# Side-chain replacements in a minibinder against a DUF4375 domain-containing protein

The surface covered by the binder spanned helices, strands and loops of its target, a DUF4375 domain-containing protein. It included an aliphatic patch of leucine, methionine and isoleucine, and a region where aromatic rings lay among acidic side chains.

Target sequence: MKYVAIDEQDEKGFEEYIESLKKSGMELSEEEIQEIKNDINDQVAFCLMNNDKKFDEIFEKVSEINEEAYLNGYGWAALIESYLENNYPELYEDYDSDPEAGGYVGRYFGNTKENWEKIQKVTEIVEDLIENEDKIYKYIEENGDDIFWDSF

Starting 93-residue minibinder: MKPNITIEEIKELYEKAKNGDEEAAKKLLKVLDIIEDDDKEEFLEIYRELKKEYGDELDEFFKALLKEVVKGKSKDYGSISFLIKYFPLIFEQ

The two are predicted to dock like this:
Amino acid sequence: MKYVAIDEQDEKGFEEYIESLKKSGMELSEEEIQEIKNDINDQVAFCLMNNDKKFDEIFEKVSEINEEAYLNGYGWAALIESYLENNYPELYEDYDSDPEAGGYVGRYFGNTKENWEKIQKVTEIVEDLIENEDKIYKYIEENGDDIFWDSF
Amino acid sequence: MKPNITIEEIKELYEKAKNGDEEAAKKLLKVLDIIEDDDKEEFLEIYRELKKEYGDELDEFFKALLKEVVKGKSKDYGSISFLIKYFPLIFEQ
């Protein structure tokens, strides 16, 4: 997949996360670090590879279509959740967004076979939307006023 | 679209959040996250005004909130990424 990446739960990514927490002034024992690791690994997640210029192009076009549709990570959460709720309600159930201004993570809590299957399907759906961005534009044209963009 | 929010409204969110209003805390984090991502210097000007008014209590608030989110059973406050960036951002000035 070019625009979406499933979190493989690798040691390097976890070590970088812990280092960032320490730089934020957190003092973490080895026991606490292991507890954080267990919690993070008890979920399945994907992120948007939003450093690609394709995302800038989509951002600009969506803003022309709907003035409330500001596609930072919070906007992507609103769009993806709406799209799943309307078209794939079984995938929407228990789906969780972890957005930020500069990025988006989608996830299911629990490291289960069912959740791995769900995250694979969601990532295929989201990759398809980004590869075929006219689907995004049409969806927002038809549904954008019913989406809670939470743009303040 | 940049948040259309004043420094006085940000102070109001902080006052509510430090007194236990979870929705105010979520909105505060989201607003600061978006502002910082758009314009780091604007975030730093806001931080300086907040720090001048609230002192060390401000930084202790964000540290405690980060611990709460990281350690576990807290409700999702949204942008943990901003909480992680907070101290490195303010230490660089």

All structures and binding effects described here were computed, and none was measured in the laboratory. Each mutant was built on and compared with the reference, the best design up to that point.

## 1. Val70Asp/Phe91Met

Val70, in binder helix 4, rested against target Leu21, Met26 and Ile36, while Phe91 in helix 5 had no stable partner. Predicted affinity decreased sharply, and the complex could not be modelled reliably. Burying a carboxylate among aliphatic groups was the likely cause, although neither replacement was tested alone.

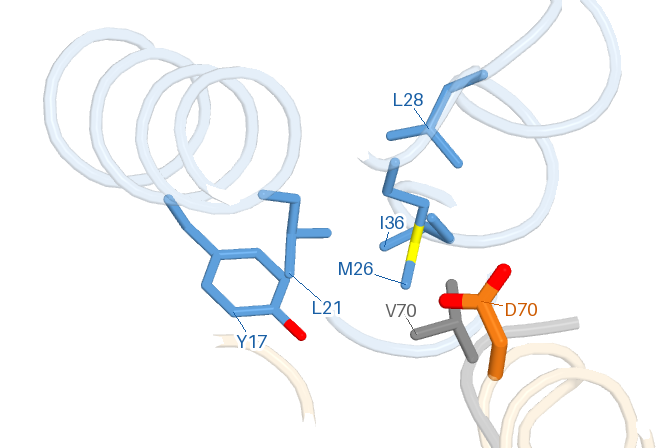
Val70Asp near target Leu21, Met26 and Ile36, with the old side chain gray, the new one orange and target residues blue. Here and below, any dashes link polar atoms that lie close in one sampled model; the description keeps to bonds found in a majority of the models.

## 2. Lys30Asn/Asp33Gly/Ser79Thr

In binder helix 2, Lys30 formed a salt bridge with target Asp150 and touched Tyr74 and Phe152, while Asp33 hydrogen-bonded to target Tyr74 and the Ala101 backbone. Binder Ser79 met target Glu100. The mutant was far inferior by the score, with no dependable binding geometry. Lost polar contacts and a helix loosened by glycine may both have contributed.

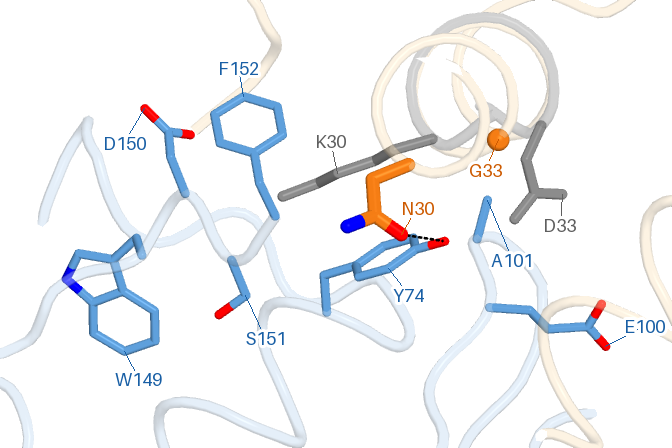
Lys30Asn/Asp33Gly near target Tyr74, Ala101, Asp150 and Phe152.

## 3. Asp37Met/Pro88Phe

Binder Asp37 lay against target Ala101, and Pro88 against target Ser24. Predicted affinity was essentially unchanged. Met37 additionally reached target Gly102, and Phe88 shifted to target Lys23, apparently without net benefit.

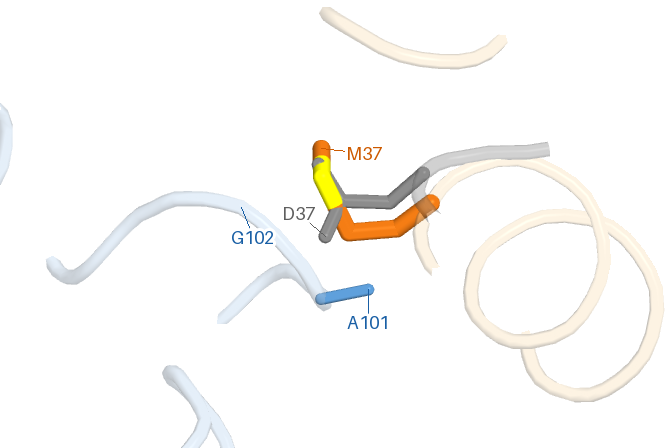
Asp37Met beside target Ala101 and Gly102.

## 4. Asp37Tyr/Lys63Leu

Asp37 in helix 2 touched target Ala101, whereas Lys63 in helix 4 made no lasting contact. This mutant was superior by the score and became the reference. Tyr37 covered target Ala101 and Gly102, Leu63 grazed target Ser24 to Met26, and binder Asp38 gained a hydrogen bond to target Tyr70. A flat ring may suit the exposed backbone of small residues, though Leu63 could share the credit.

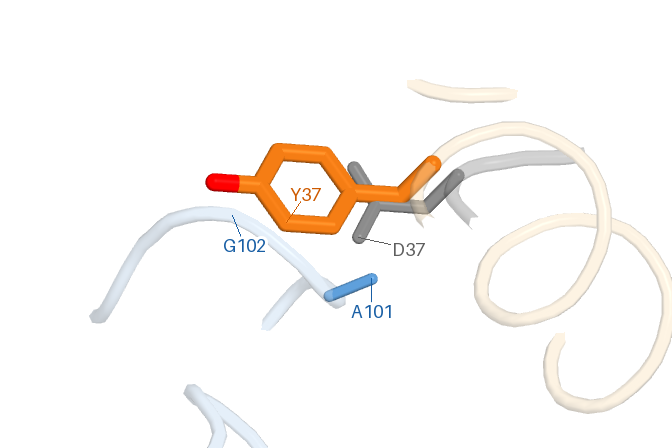
Asp37Tyr beside target Ala101 and Gly102.

## 5. Met1Phe/Val70Thr/Phe87Glu

Binder Met1 brushed target Glu67 and Tyr70, Val70 occupied the aliphatic patch, and Phe87 met target Ser24. Together the replacements decreased predicted affinity. Phe1 reached target Tyr70 and Ser151, and Glu87 added target Lys23, but Thr70 retained only target Leu21. Its hydroxyl probably suited the nonpolar site poorly.

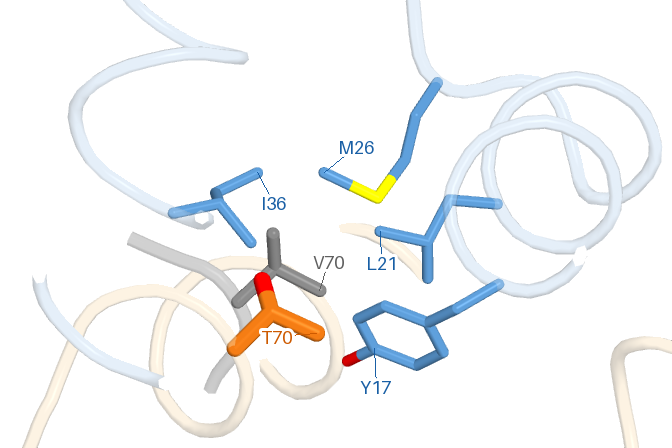
Val70Thr near target Leu21, Met26 and Ile36.

## 6. Lys30Phe/Ile80Met

Binder Lys30 engaged target Tyr74 and Asp150, and Ile80 in helix 5 touched target Tyr17. The pair proved inferior by the score. Phe30 lay against target Tyr74 and Phe152 without the salt bridge, while Met80 had no steady partner. Binder Ile34 also lost target Phe152, suggesting that the new ring displaced existing packing.

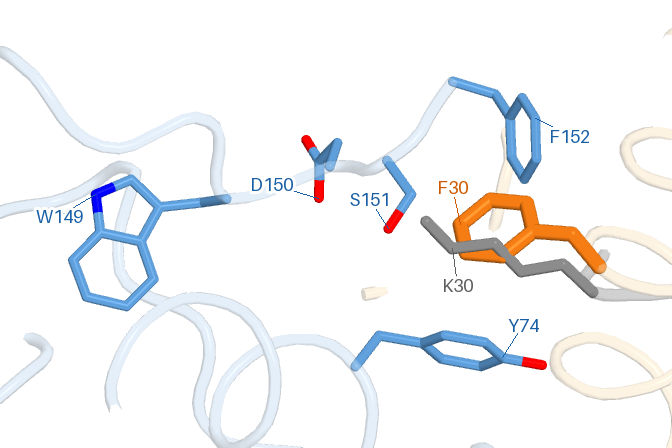
Lys30Phe near target Tyr74, Asp150 and Phe152.

## 7. Ser74Asn/Phe91Lys

Ser74, in a binder loop, had no persistent contact, and Phe91 only skimmed target Lys23. Predicted affinity increased, and both replacements were carried forward. Asn74 and Lys91 engaged the target no more than their predecessors, so the contacts did not explain the gain.

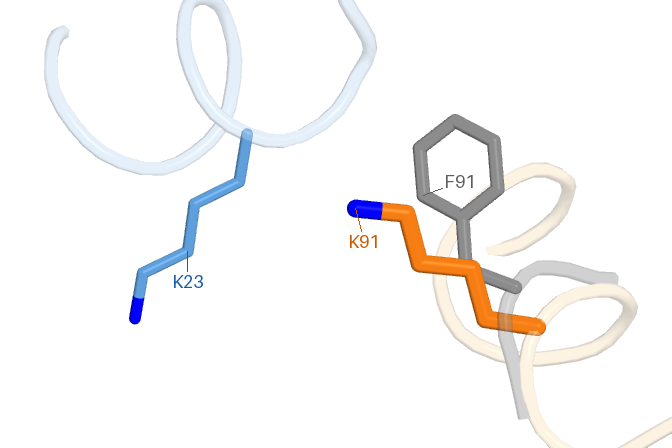
Phe91Lys beside target Lys23.

## 8. Lys30Arg/Ser79Asn

Binder Lys30 bonded to both the carboxylate and backbone of target Asp150, while Ser79 adjoined target Glu100. By the score, the mutant was inferior. Arg30 kept the salt bridge but lost the backbone bond, and Asn79 gained a hydrogen bond to target Glu100. The larger side chains may have fitted less well despite their similar chemistry.

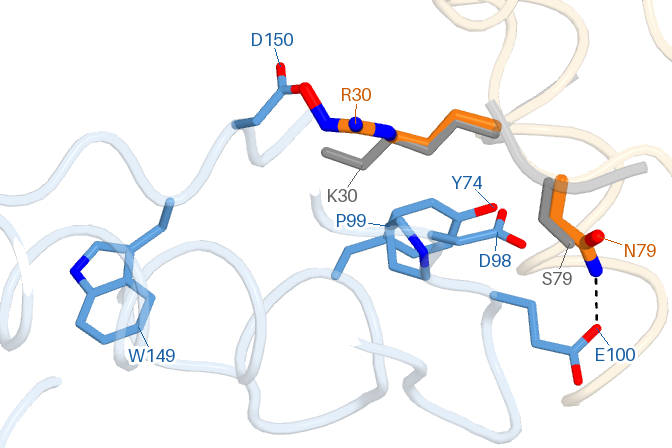
Lys30Arg/Ser79Asn near target Tyr74, Glu100 and Asp150.

## 9. Leu66Met/Lys71Arg/Lys91Glu

Binder Leu66 and Lys71 both touched target Met26, with Lys71 also bonding to target Glu32 and the Glu27 backbone; Lys91 grazed target Lys23. The score was comparable to that of the reference, which was retained. Arg71 formed salt bridges with target Glu32 and Glu35, perhaps offset by looser packing at Met66, while Glu91 had no stable contact.

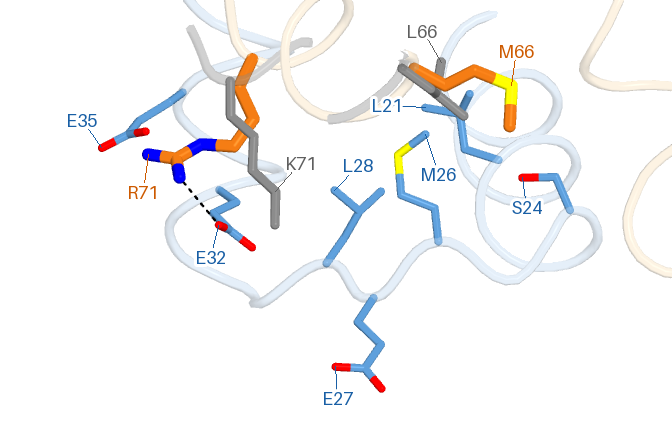
Leu66Met/Lys71Arg near target Met26, Glu32 and Glu35.

## 10. Val69Leu/Lys71Leu/Pro88Asp

Of these binder residues, only Lys71 consistently contacted the target, at Met26, Glu27 and Glu32. A large increase in predicted affinity made this mutant the reference. Leu71 lay against target Met26 and Glu32, binder Lys75 gained a salt bridge to target Asp39, and Leu69 and Asp88 had no steady partners. Nonpolar packing at position 71 may have helped, but indirect effects of the other replacements could not be excluded.

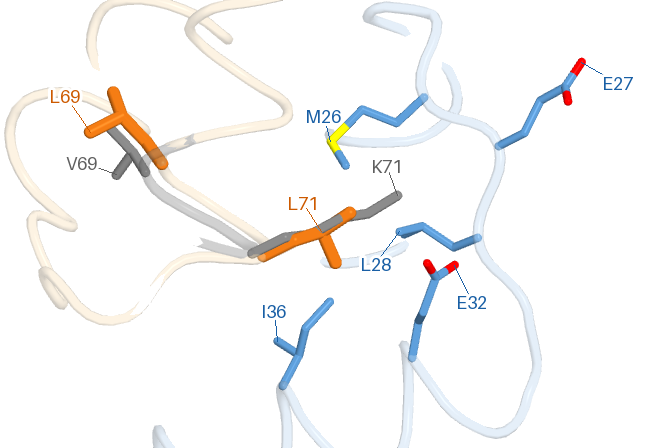
Val69Leu/Lys71Leu near target Met26, Glu27 and Glu32.

## 11. Val31Glu/Phe87Met

Binder Val31 touched target Phe152, and Phe87 touched target Ser24. Little changed in predicted affinity. Met87 kept its partner, while Glu31 approached the like charge of target Asp150. Binder positions 3, 31 and 34 lost target Phe152 as Lys30 gained it, suggesting adaptable packing around that ring.

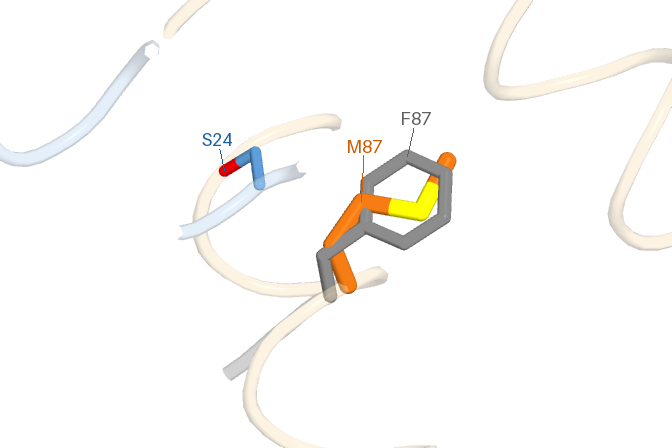
Phe87Met beside target Ser24.

## 12. Tyr37Gln/Leu66Lys

Binder Tyr37 covered target Ala101 and Gly102, and Leu66 leaned on target Met26. The result was inferior by the score. Gln37 kept both partners and Lys66 added hydrogen bonds to target Ser24, but binder Leu71 lost target Met26. Polar bonds apparently did not compensate for the nonpolar surface removed.

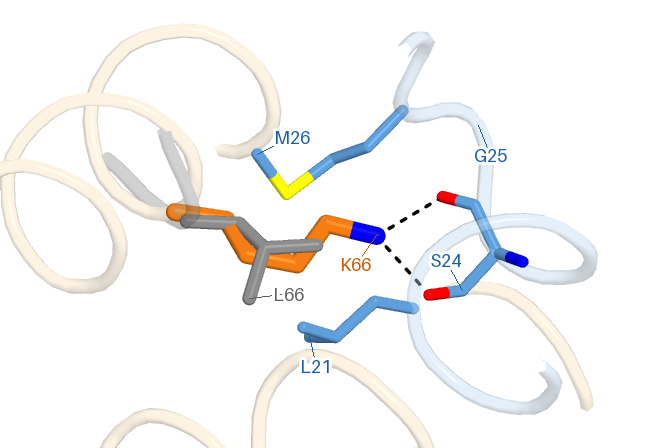
Leu66Lys near target Ser24 and Met26.

## 13. Pro3Leu/Lys30Leu

Pro3, in the binder's first loop, met target Phe152, while Lys30 engaged target Tyr74 and Asp150. Predicted affinity held roughly level. Leu3 made no lasting contact and Leu30 kept only target Tyr74, implying that the salt bridge was dispensable in this setting.

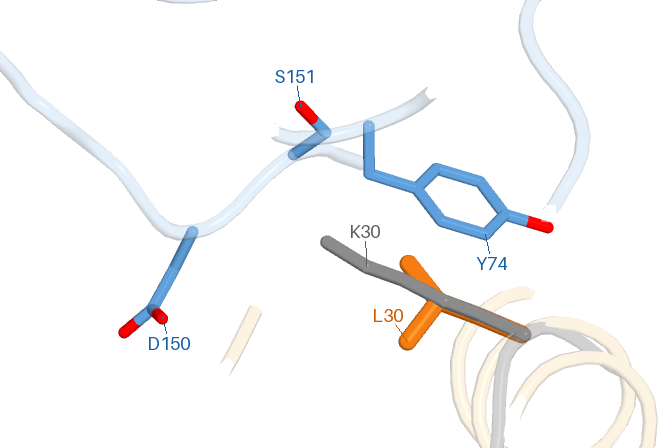
Lys30Leu near target Tyr74 and Asp150.

## 14. Val70Ile/Ser81Thr

Binder Val70 sat among target Leu21, Met26 and Ile36, and Ser81 hydrogen-bonded to target Glu100. These conservative replacements decreased predicted affinity. Ile70 exchanged target Met26 for Tyr17, and Thr81 touched target Glu100 without the hydrogen bond. Either site may have had little room for another methyl group.

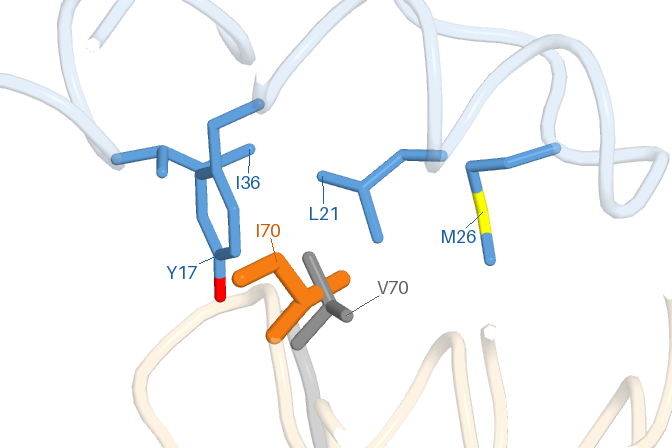
Val70Ile near target Tyr17, Leu21, Met26 and Ile36.

## 15. Lys30Glu/Leu63Arg/Lys85Glu

Binder Lys30 paired with target Asp150, Leu63 rested on target Gly25, and Lys85 lacked a regular partner. The reference remained superior by the score. Glu30 retained only target Tyr74, and Arg63 bonded to the backbone of target Ser24. Two charge reversals plausibly disfavored approach to this acidic target.

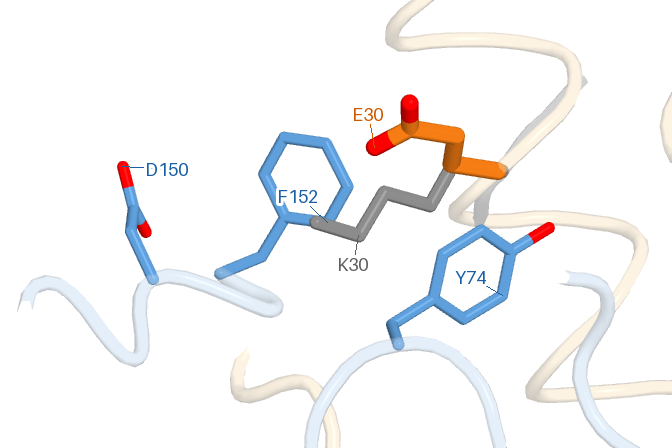
Lys30Glu near target Tyr74, Asp150 and Phe152.

## 16. Asp76Ile/Lys85Ile

Asp76, in a binder loop, lay near the like charge of target Asp98, while binder Lys85 had no stable contact. Predicted affinity decreased. Ile76 only grazed target Asp98 and Arg107, Ile85 found no partner, and binder Lys75 lost target Phe109. Disturbing the loop may have cost more than relieving the repulsion gained.

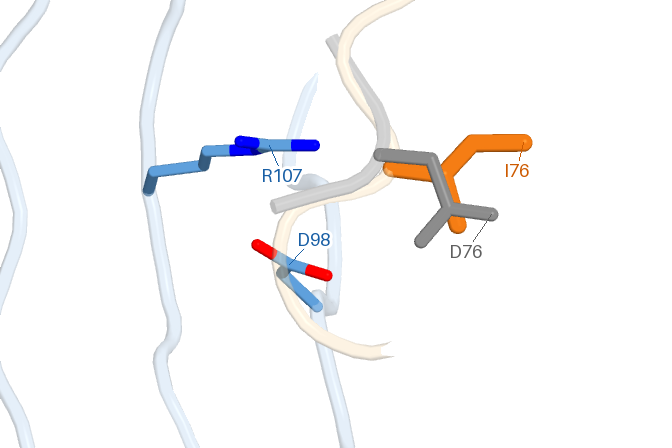
Asp76Ile near target Asp98 and Arg107.

## The final design and the preferences of the target

The best design was mutant 10, which carried Asp37Tyr/Lys63Leu/Val69Leu/Lys71Leu/Ser74Asn/Pro88Asp/Phe91Lys. It was far superior to the start by the score, and its interface was predicted with confidence.

Final sequence: MKPNITIEEIKELYEKAKNGDEEAAKKLLKVLDIIEYDDKEEFLEIYRELKKEYGDELDEFFLALLKELVLGKNKDYGSISFLIKYFDLIKEQ

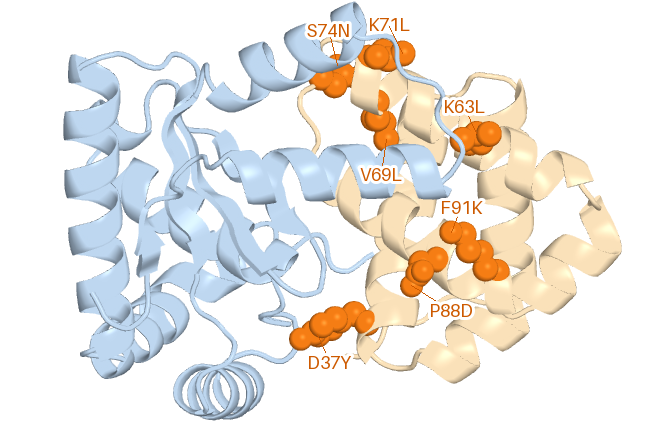
The final complex, with the target pale blue, the binder pale orange and side chains that differ from the start as orange spheres.

The predictions favored a nonpolar face on binder helix 4, with Val70 against target Leu21, Met26 and Ile36, accompanied by leucines at 63, 66 and 71. On helix 2 they favored Tyr37 over target Ala101 and Gly102, with Asp33 hydrogen-bonded to target Tyr74. Binder position 30 accepted lysine or leucine, and positions 31 and 87 tolerated some change. The final model also joined binder Lys75 to target Asp39, Ser81 to target Glu100, and the backbones of binder Tyr77 and Gly78 to target Asp98.

The predictions argued against polar or larger residues at binder position 70, glycine at 33, glutamate or bulkier residues at 30, positive charges at 63 and 66, and isoleucine at 76. Because every mutant combined replacements, these single-position preferences remain inferences.